Fitting a nanobody to a WYL domain-containing protein

An exposed β-sheet poses an awkward chemical problem. Greasy side chains lie beside charged and polar ones, so a binder has to cover the former without stranding the latter away from water or a partner. The target here, a WYL domain-containing protein from Bacillales, offered such a site, built largely of strands.

Target sequence: MKYILRKHMEEKVPLEIIYLSEQGKITQRKIQVLEIYPGHIHAFCFLRQTKRTFKMNNILSARLIKAKYDQSG

Starting nanobody sequence: QVQLQESGGGLVQAGGSLRLSCAASGSTSSIIYKGWYRQAPGKEREQVAGITPKGYTIYADSVKGRFTISRDNDTVYLQMNSLKPEDTAVYYCAAYSVGYRGRLVLYEYWGQGTQVTVSS

Co-folded model of the target and the binder:
Amino acid sequence: MKYILRKHMEEKVPLEIIYLSEQGKITQRKIQVLEIYPGHIHAFCFLRQTKRTFKMNNILSARLIKAKYDQSG
Amino acid sequence: QVQLQESGGGLVQAGGSLRLSCAASGSTSSIIYKGWYRQAPGKEREQVAGITPKGYTIYADSVKGRFTISRDNDTVYLQMNSLKPEDTAVYYCAAYSVGYRGRLVLYEYWGQGTQVTVSS
């Protein structure tokens, strides 16, 4: 997890996550990480259009959003 | 595709125990979260417990200390102890998986449910 978060911040590439809420809802979100802490992160959530705290253990999957150059051919 | 089948529901007296099982079949290798949810008549479906591939567990406050989620390969269990009438509900197993098609795609799978009835 820490590697992909650092790469996201260093390369300024948007981050997609699958996040588990405290109520057990699982959603896909696009975020911009602002601060990284040992057990959680502070990030801007594009879905909610606001800053949020995301628990590290509740981030079920993460992937960098890459430019689509290779897909366009 | 993933298919989920719950078992282990039934009628039990208050204070009793039940163990639910959820067998998964199909394309199970990309599952990132498995959970138990319940729905009582006239209420919204709620999370009961969940488990990640790394073994992190999450419980609803109403069941902490009484229920234990565990897994063995593609089967997830819910051990329910000290059952109360308010635990009466249909219990659903759910699994979530991810794929990649230029972006993350979330897939959601549900079992048909198993009835748990706790008599006073």

All structures and outcomes came from computation, and none from experiment. Residues are numbered sequentially along each chain, without an antibody numbering scheme.

In the starting model, the binder's CDR1 residues I32 and Y33 together covered the target's I18, L20, I26 and L60. CDR2 reached the target's N57 and L20, while framework residues Y37 and Q47 met its loop at Q23 and G24. CDR3 lay across the strands. Each mutant was made from the running best and compared with it.

The first mutant, Y56→V in the binder's CDR2, was predicted to be tolerated, with essentially no change. Valine rested against the target's helical N57, as tyrosine had. Elsewhere, binder T52 gained contact with target L60, while binder Y37 lost its hydrogen bond to the backbone of target G24. The starting design remained the running best.

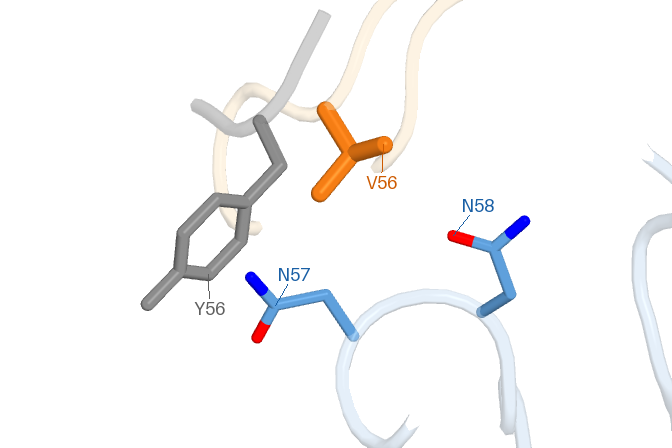
Y56→V beside target N57 and N58, with the old side chain gray, the new one orange and target residues blue. Throughout, dashed lines are the polar contacts of just the one model drawn; the discussion ignores those that don't recur across predictions.

V98→H, in CDR3, was predicted to be advantageous. Valine had only grazed the target's I18 and S61, whereas histidine settled against S61 and hydrogen-bonded to it. A polar ring probably suited that hydroxyl better than a hydrocarbon could. This mutant became the running best.

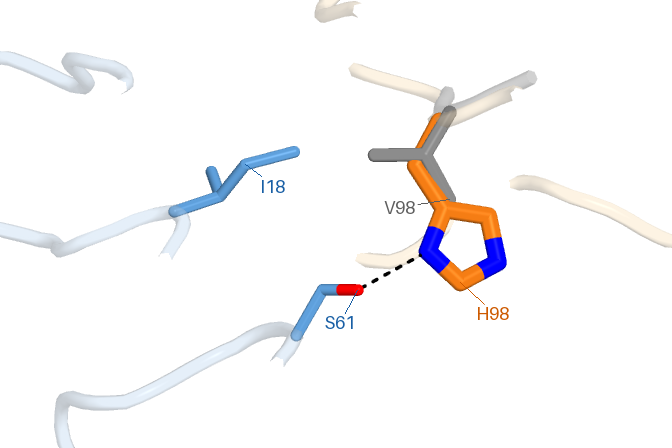
V98→H with target I18 and S61.

With H98 in place, Y56→V was tried again and was predicted to be damaging. Valine still touched target N57, but binder Q47 lost target Q23, and binder L106 lost target T27. The cost of this swap apparently depended on the rest of the interface.

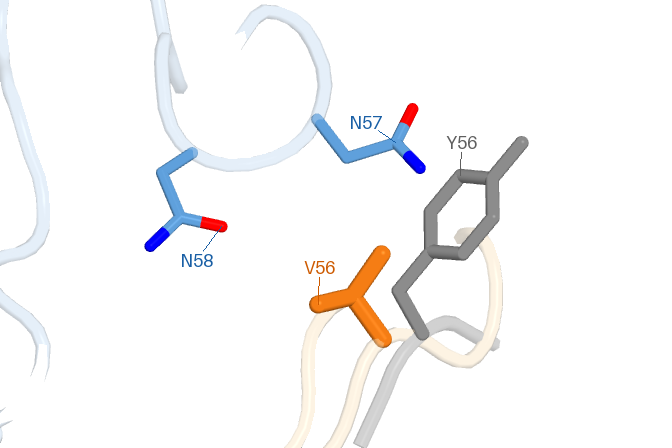
Y56→V with target N57 and N58.

The CDR3 swap L104→M came out as damaging in the prediction. Leucine had nestled among the target's E16, I17, I18 and S61, with a backbone hydrogen bond to E16. Methionine kept that bond and reached A62 and R63, but gave up I17. Its longer reach seemed a poor trade for leucine's branched shape.

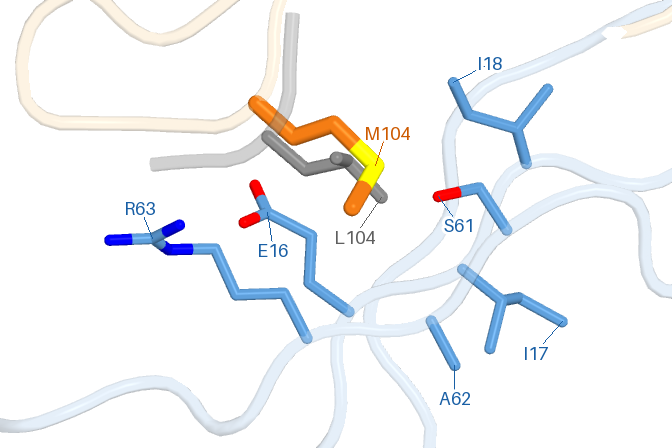
L104→M among target E16, I17, I18, S61, A62 and R63.

For Y100→D, also in CDR3, the predicted effect was damaging. Tyrosine had lain against the target's R63 and hydrogen-bonded to its D70. Aspartate formed a salt bridge with R63 but lost the D70 bond. The charge pair presumably could not replace what the broad ring and its hydroxyl had supplied.

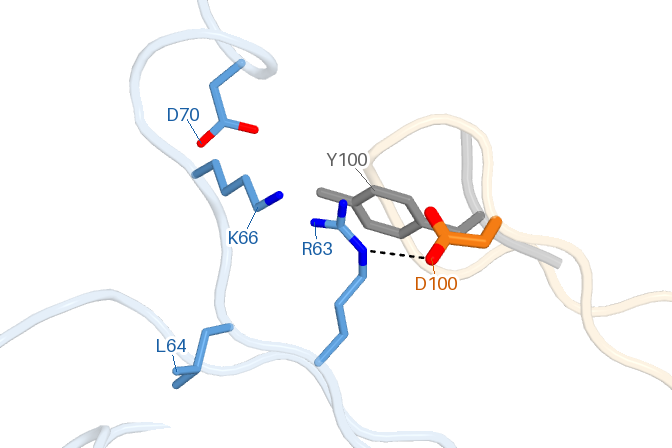
Y100→D with target R63, L64, K66 and D70.

Reversing a CDR3 charge with R103→E was predicted to be damaging. Arginine had made a salt bridge with the target's E16, and glutamate put a negative charge beside that same carboxylate, probably turning attraction into repulsion.

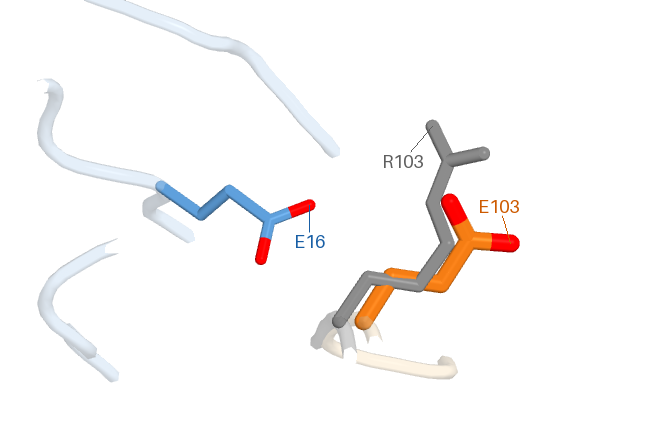
R103→E beside target E16.

Next came L104→W, predicted to be damaging. Tryptophan retained leucine's neighbours and added the target's A62 and R63, but the backbone hydrogen bond moved from target E16 to Q28, and binder R103 lost its salt bridge. The bulky ring may have nudged the loop out of position.

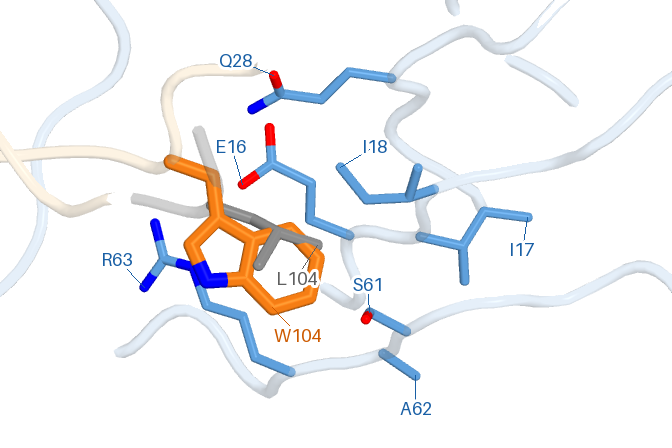
L104→W among target E16, I17, I18, Q28, S61, A62 and R63.

G102→L, in CDR3, was predicted to be severely damaging. Glycine had merely brushed the target's D70, and leucine found no lasting partner, so contacts did not explain the result. Perhaps the loop needed a backbone shape that glycine adopts easily.

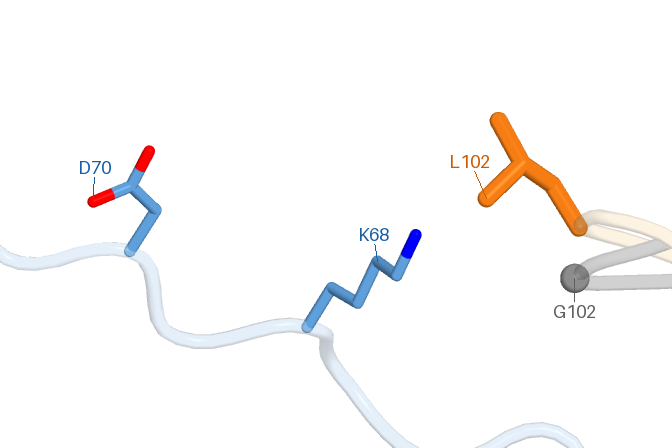
G102→L near target K68 and D70.

Together, R103→G and L104→M were predicted to be very damaging. Glycine forfeited the salt bridge to target E16, while methionine spread toward the target's Q28, A62 and R63 and again lost I17. This pair fared worse than methionine alone, suggesting that removing the arginine added to the cost.

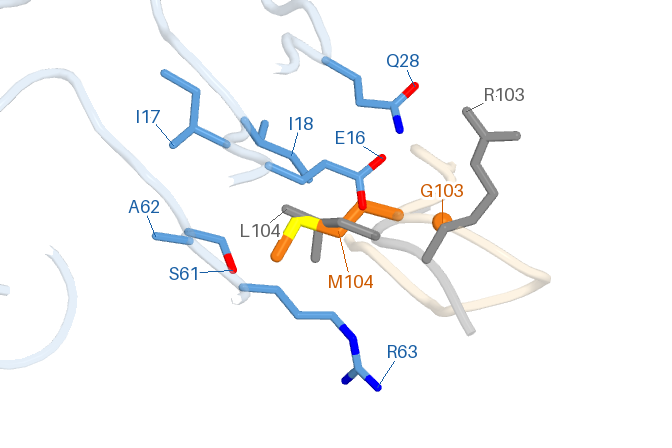
R103→G and L104→M with target residues including E16, I17, Q28 and R63.

Near the base of CDR3, Y96→T was predicted to be strongly damaging. Tyrosine had leaned on the target's I26, and with threonine the nanobody could not be placed reliably. The short side chain was probably unable to cover that hydrophobic residue.

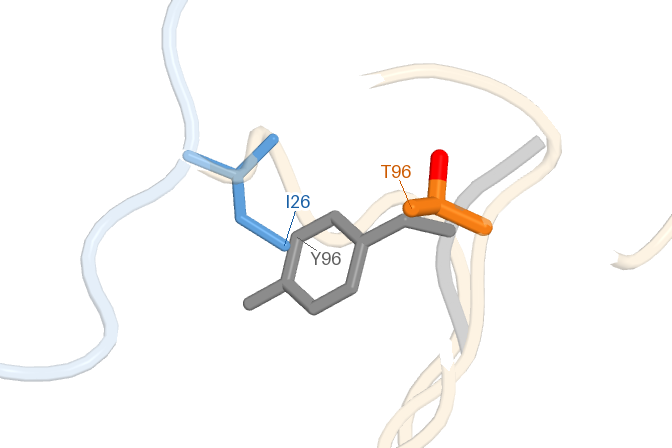
Y96→T overlaid on the earlier design's pose, beside target I26.

A mutant combining I58→V in CDR2 with G99→S in CDR3 was predicted to be advantageous. In the running best, isoleucine had touched the target's E22; valine instead met L20, a more natural partner for a hydrocarbon. Position 99 had no stable target contact before or after. Neither swap was tested alone, so neither could take the credit, and both entered the running best alongside H98.

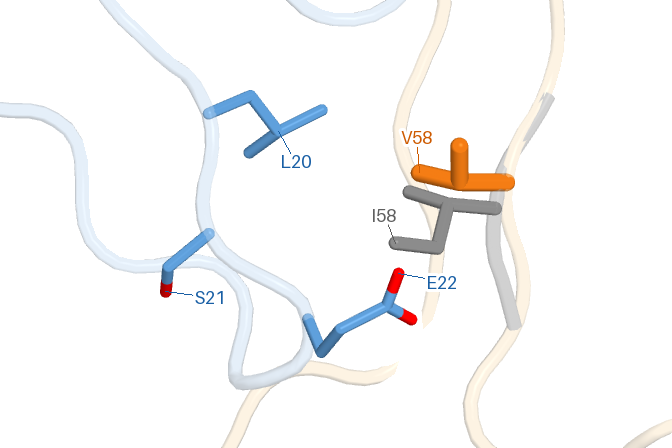
I58→V with target L20, S21 and E22.

On this new background, L104→M was predicted to be severely damaging. Methionine gained target A62 and a backbone hydrogen bond to Q28, yet once more let go of I17. Binder H98 also stopped pressing against target S61, and binder L106 lost target T27, suggesting that the disturbance spread along CDR3.

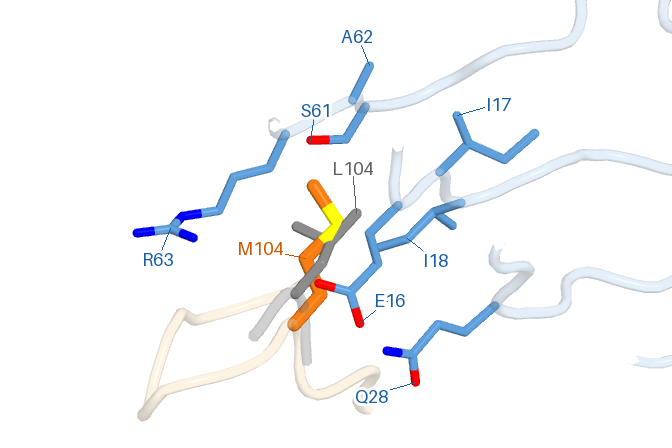
L104→M among target E16, I17, I18, Q28, S61, A62 and R63.

The predicted effect of Y96→E was very damaging. No dependable binding arrangement emerged once glutamate replaced the ring that had covered target I26. As with threonine, a smaller, more polar residue seemed ill suited to this greasy patch.

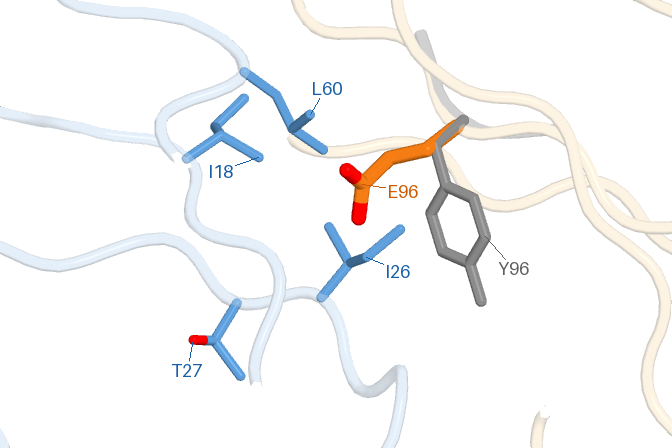
Y96→E overlaid on the earlier design's pose, near target I18, I26, T27 and L60.

Pairing G102→V with L104→Y was predicted to be strongly damaging. Valine only skimmed the target's R63. Tyrosine hydrogen-bonded to target S61 and made a backbone bond to Q28, but lost the I17 contact and the backbone bond to E16. Either swap, or both, could have been responsible.

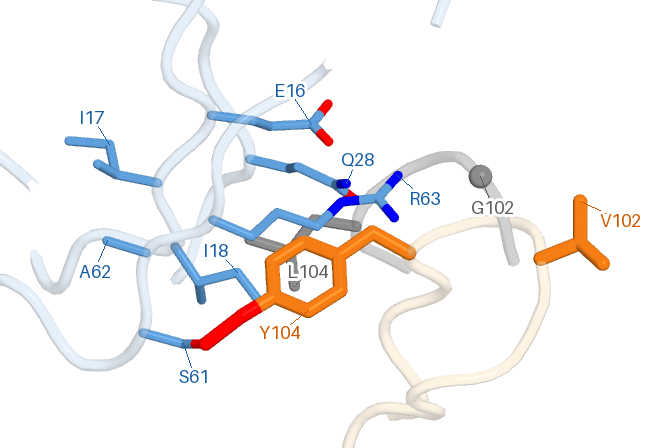
G102→V and L104→Y with target residues including E16, I17, Q28, S61 and R63.

Further along CDR3, L106→E was predicted to be highly damaging. Leucine had sat against the target's I18, I26 and T27, and the mutant yielded no trustworthy model of the complex. Burying a carboxylate against those isoleucines would probably strip away its water with little in return.

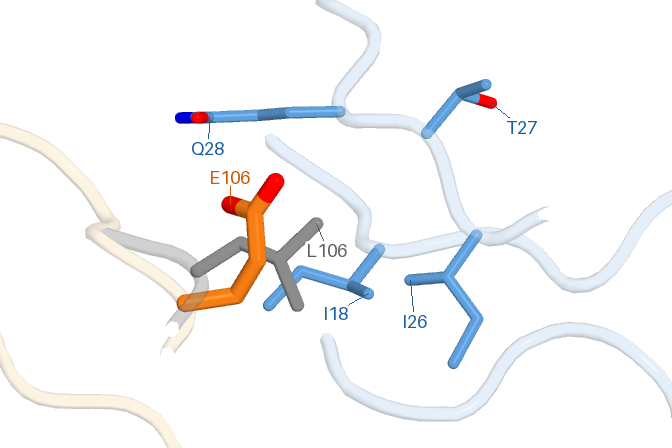
L106→E with target I18, I26, T27 and Q28.

For L104→R, the prediction was severely damaging. Leucine had fitted between the target's E16 to I18 stretch and its S61 and R63, but with arginine the binder's placement became uncertain. Despite the nearby E16, a long cation was plausibly a poor match for a space bordered by I18 and R63.

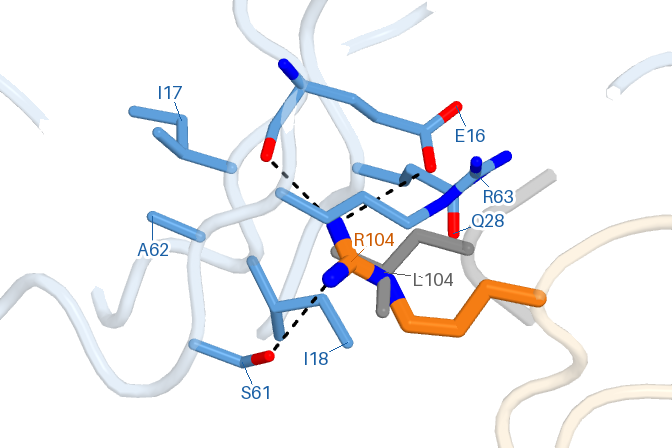
L104→R among target E16, I17, I18, Q28, S61, A62 and R63.

The CDR3 swap R101→T was predicted to be advantageous. Arginine had held no steady contact, and threonine only brushed the target's K66 and Y69. Nearby, however, binder G102 gained a backbone-to-backbone hydrogen bond with target K66, and binder L104 gained a backbone bond to target Q28. Threonine may have helped indirectly by letting the loop settle, and it joined the running best.

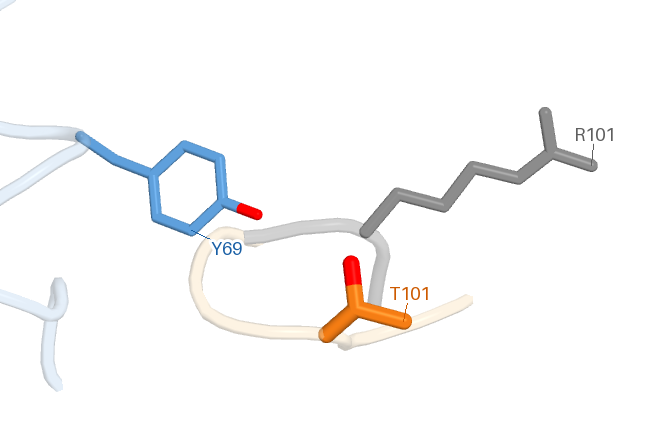
R101→T near target Y69.

Y33→N in CDR1, together with Y100→F in CDR3, was predicted to be very damaging. Y33 had covered the target's L20, I26 and L60, while Y100 had rested on target R63 and hydrogen-bonded to the backbone of L64. The mutant could not be positioned with confidence. Losing hydrophobic cover at 33 or the hydroxyl at 100 might have mattered, but their effects could not be separated.

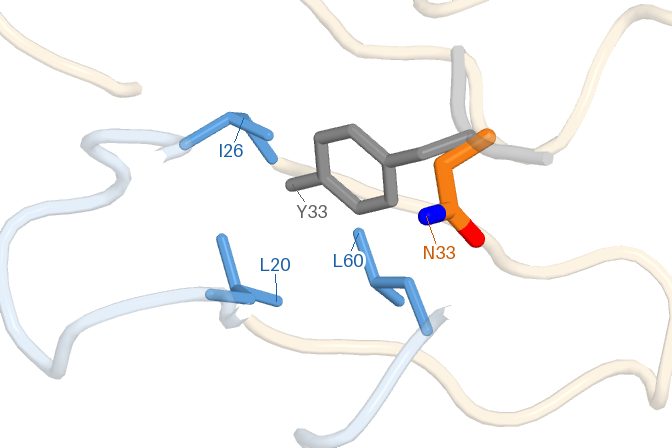
Y33→N overlaid on the earlier design's pose, with target L20, I26 and L60.

The best design overall carried I58→V, V98→H, G99→S and R101→T, a combination predicted to be strongly advantageous over the start, with a confidently modelled interface.

Final nanobody sequence: QVQLQESGGGLVQAGGSLRLSCAASGSTSSIIYKGWYRQAPGKEREQVAGITPKGYTVYADSVKGRFTISRDNDTVYLQMNSLKPEDTAVYYCAAYSHSYTGRLVLYEYWGQGTQVTVSS

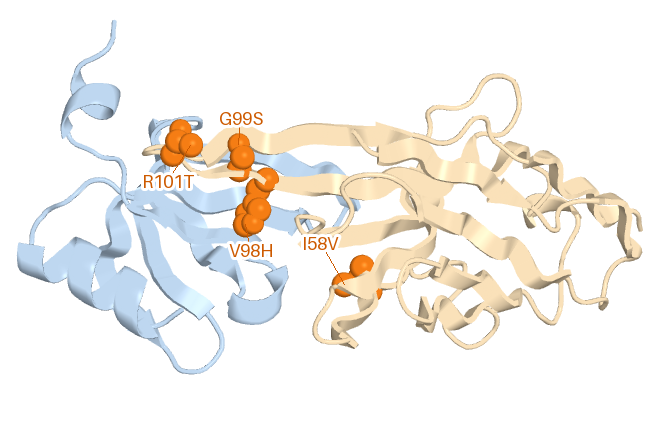
The final complex, with the target pale blue, the binder pale orange and side chains that differ from the start as orange spheres.

The predictions favored a binder that covered the target's I18, L20, I26 and L60 with aromatic and aliphatic side chains. Binder Y96 and L106 had support from single swaps, while I32, Y33 and V58 shared that surface in the model. At binder position 104, leucine outperformed every replacement, probably because its shape allowed both contact with target I17 and the backbone bond to E16.

Around this core, the predictions favored a hydrogen-bonding histidine at 98 for target S61, a positive charge at 103 for target E16, and tyrosines at 100 and, less firmly, 56. Within CDR3 they preferred threonine at 101 and glycine at 102. They argued against acidic residues at 96, 100, 103 or 106, a small polar residue at 96, added bulk at 102, and longer or larger side chains at 104, even when these touched more of the target.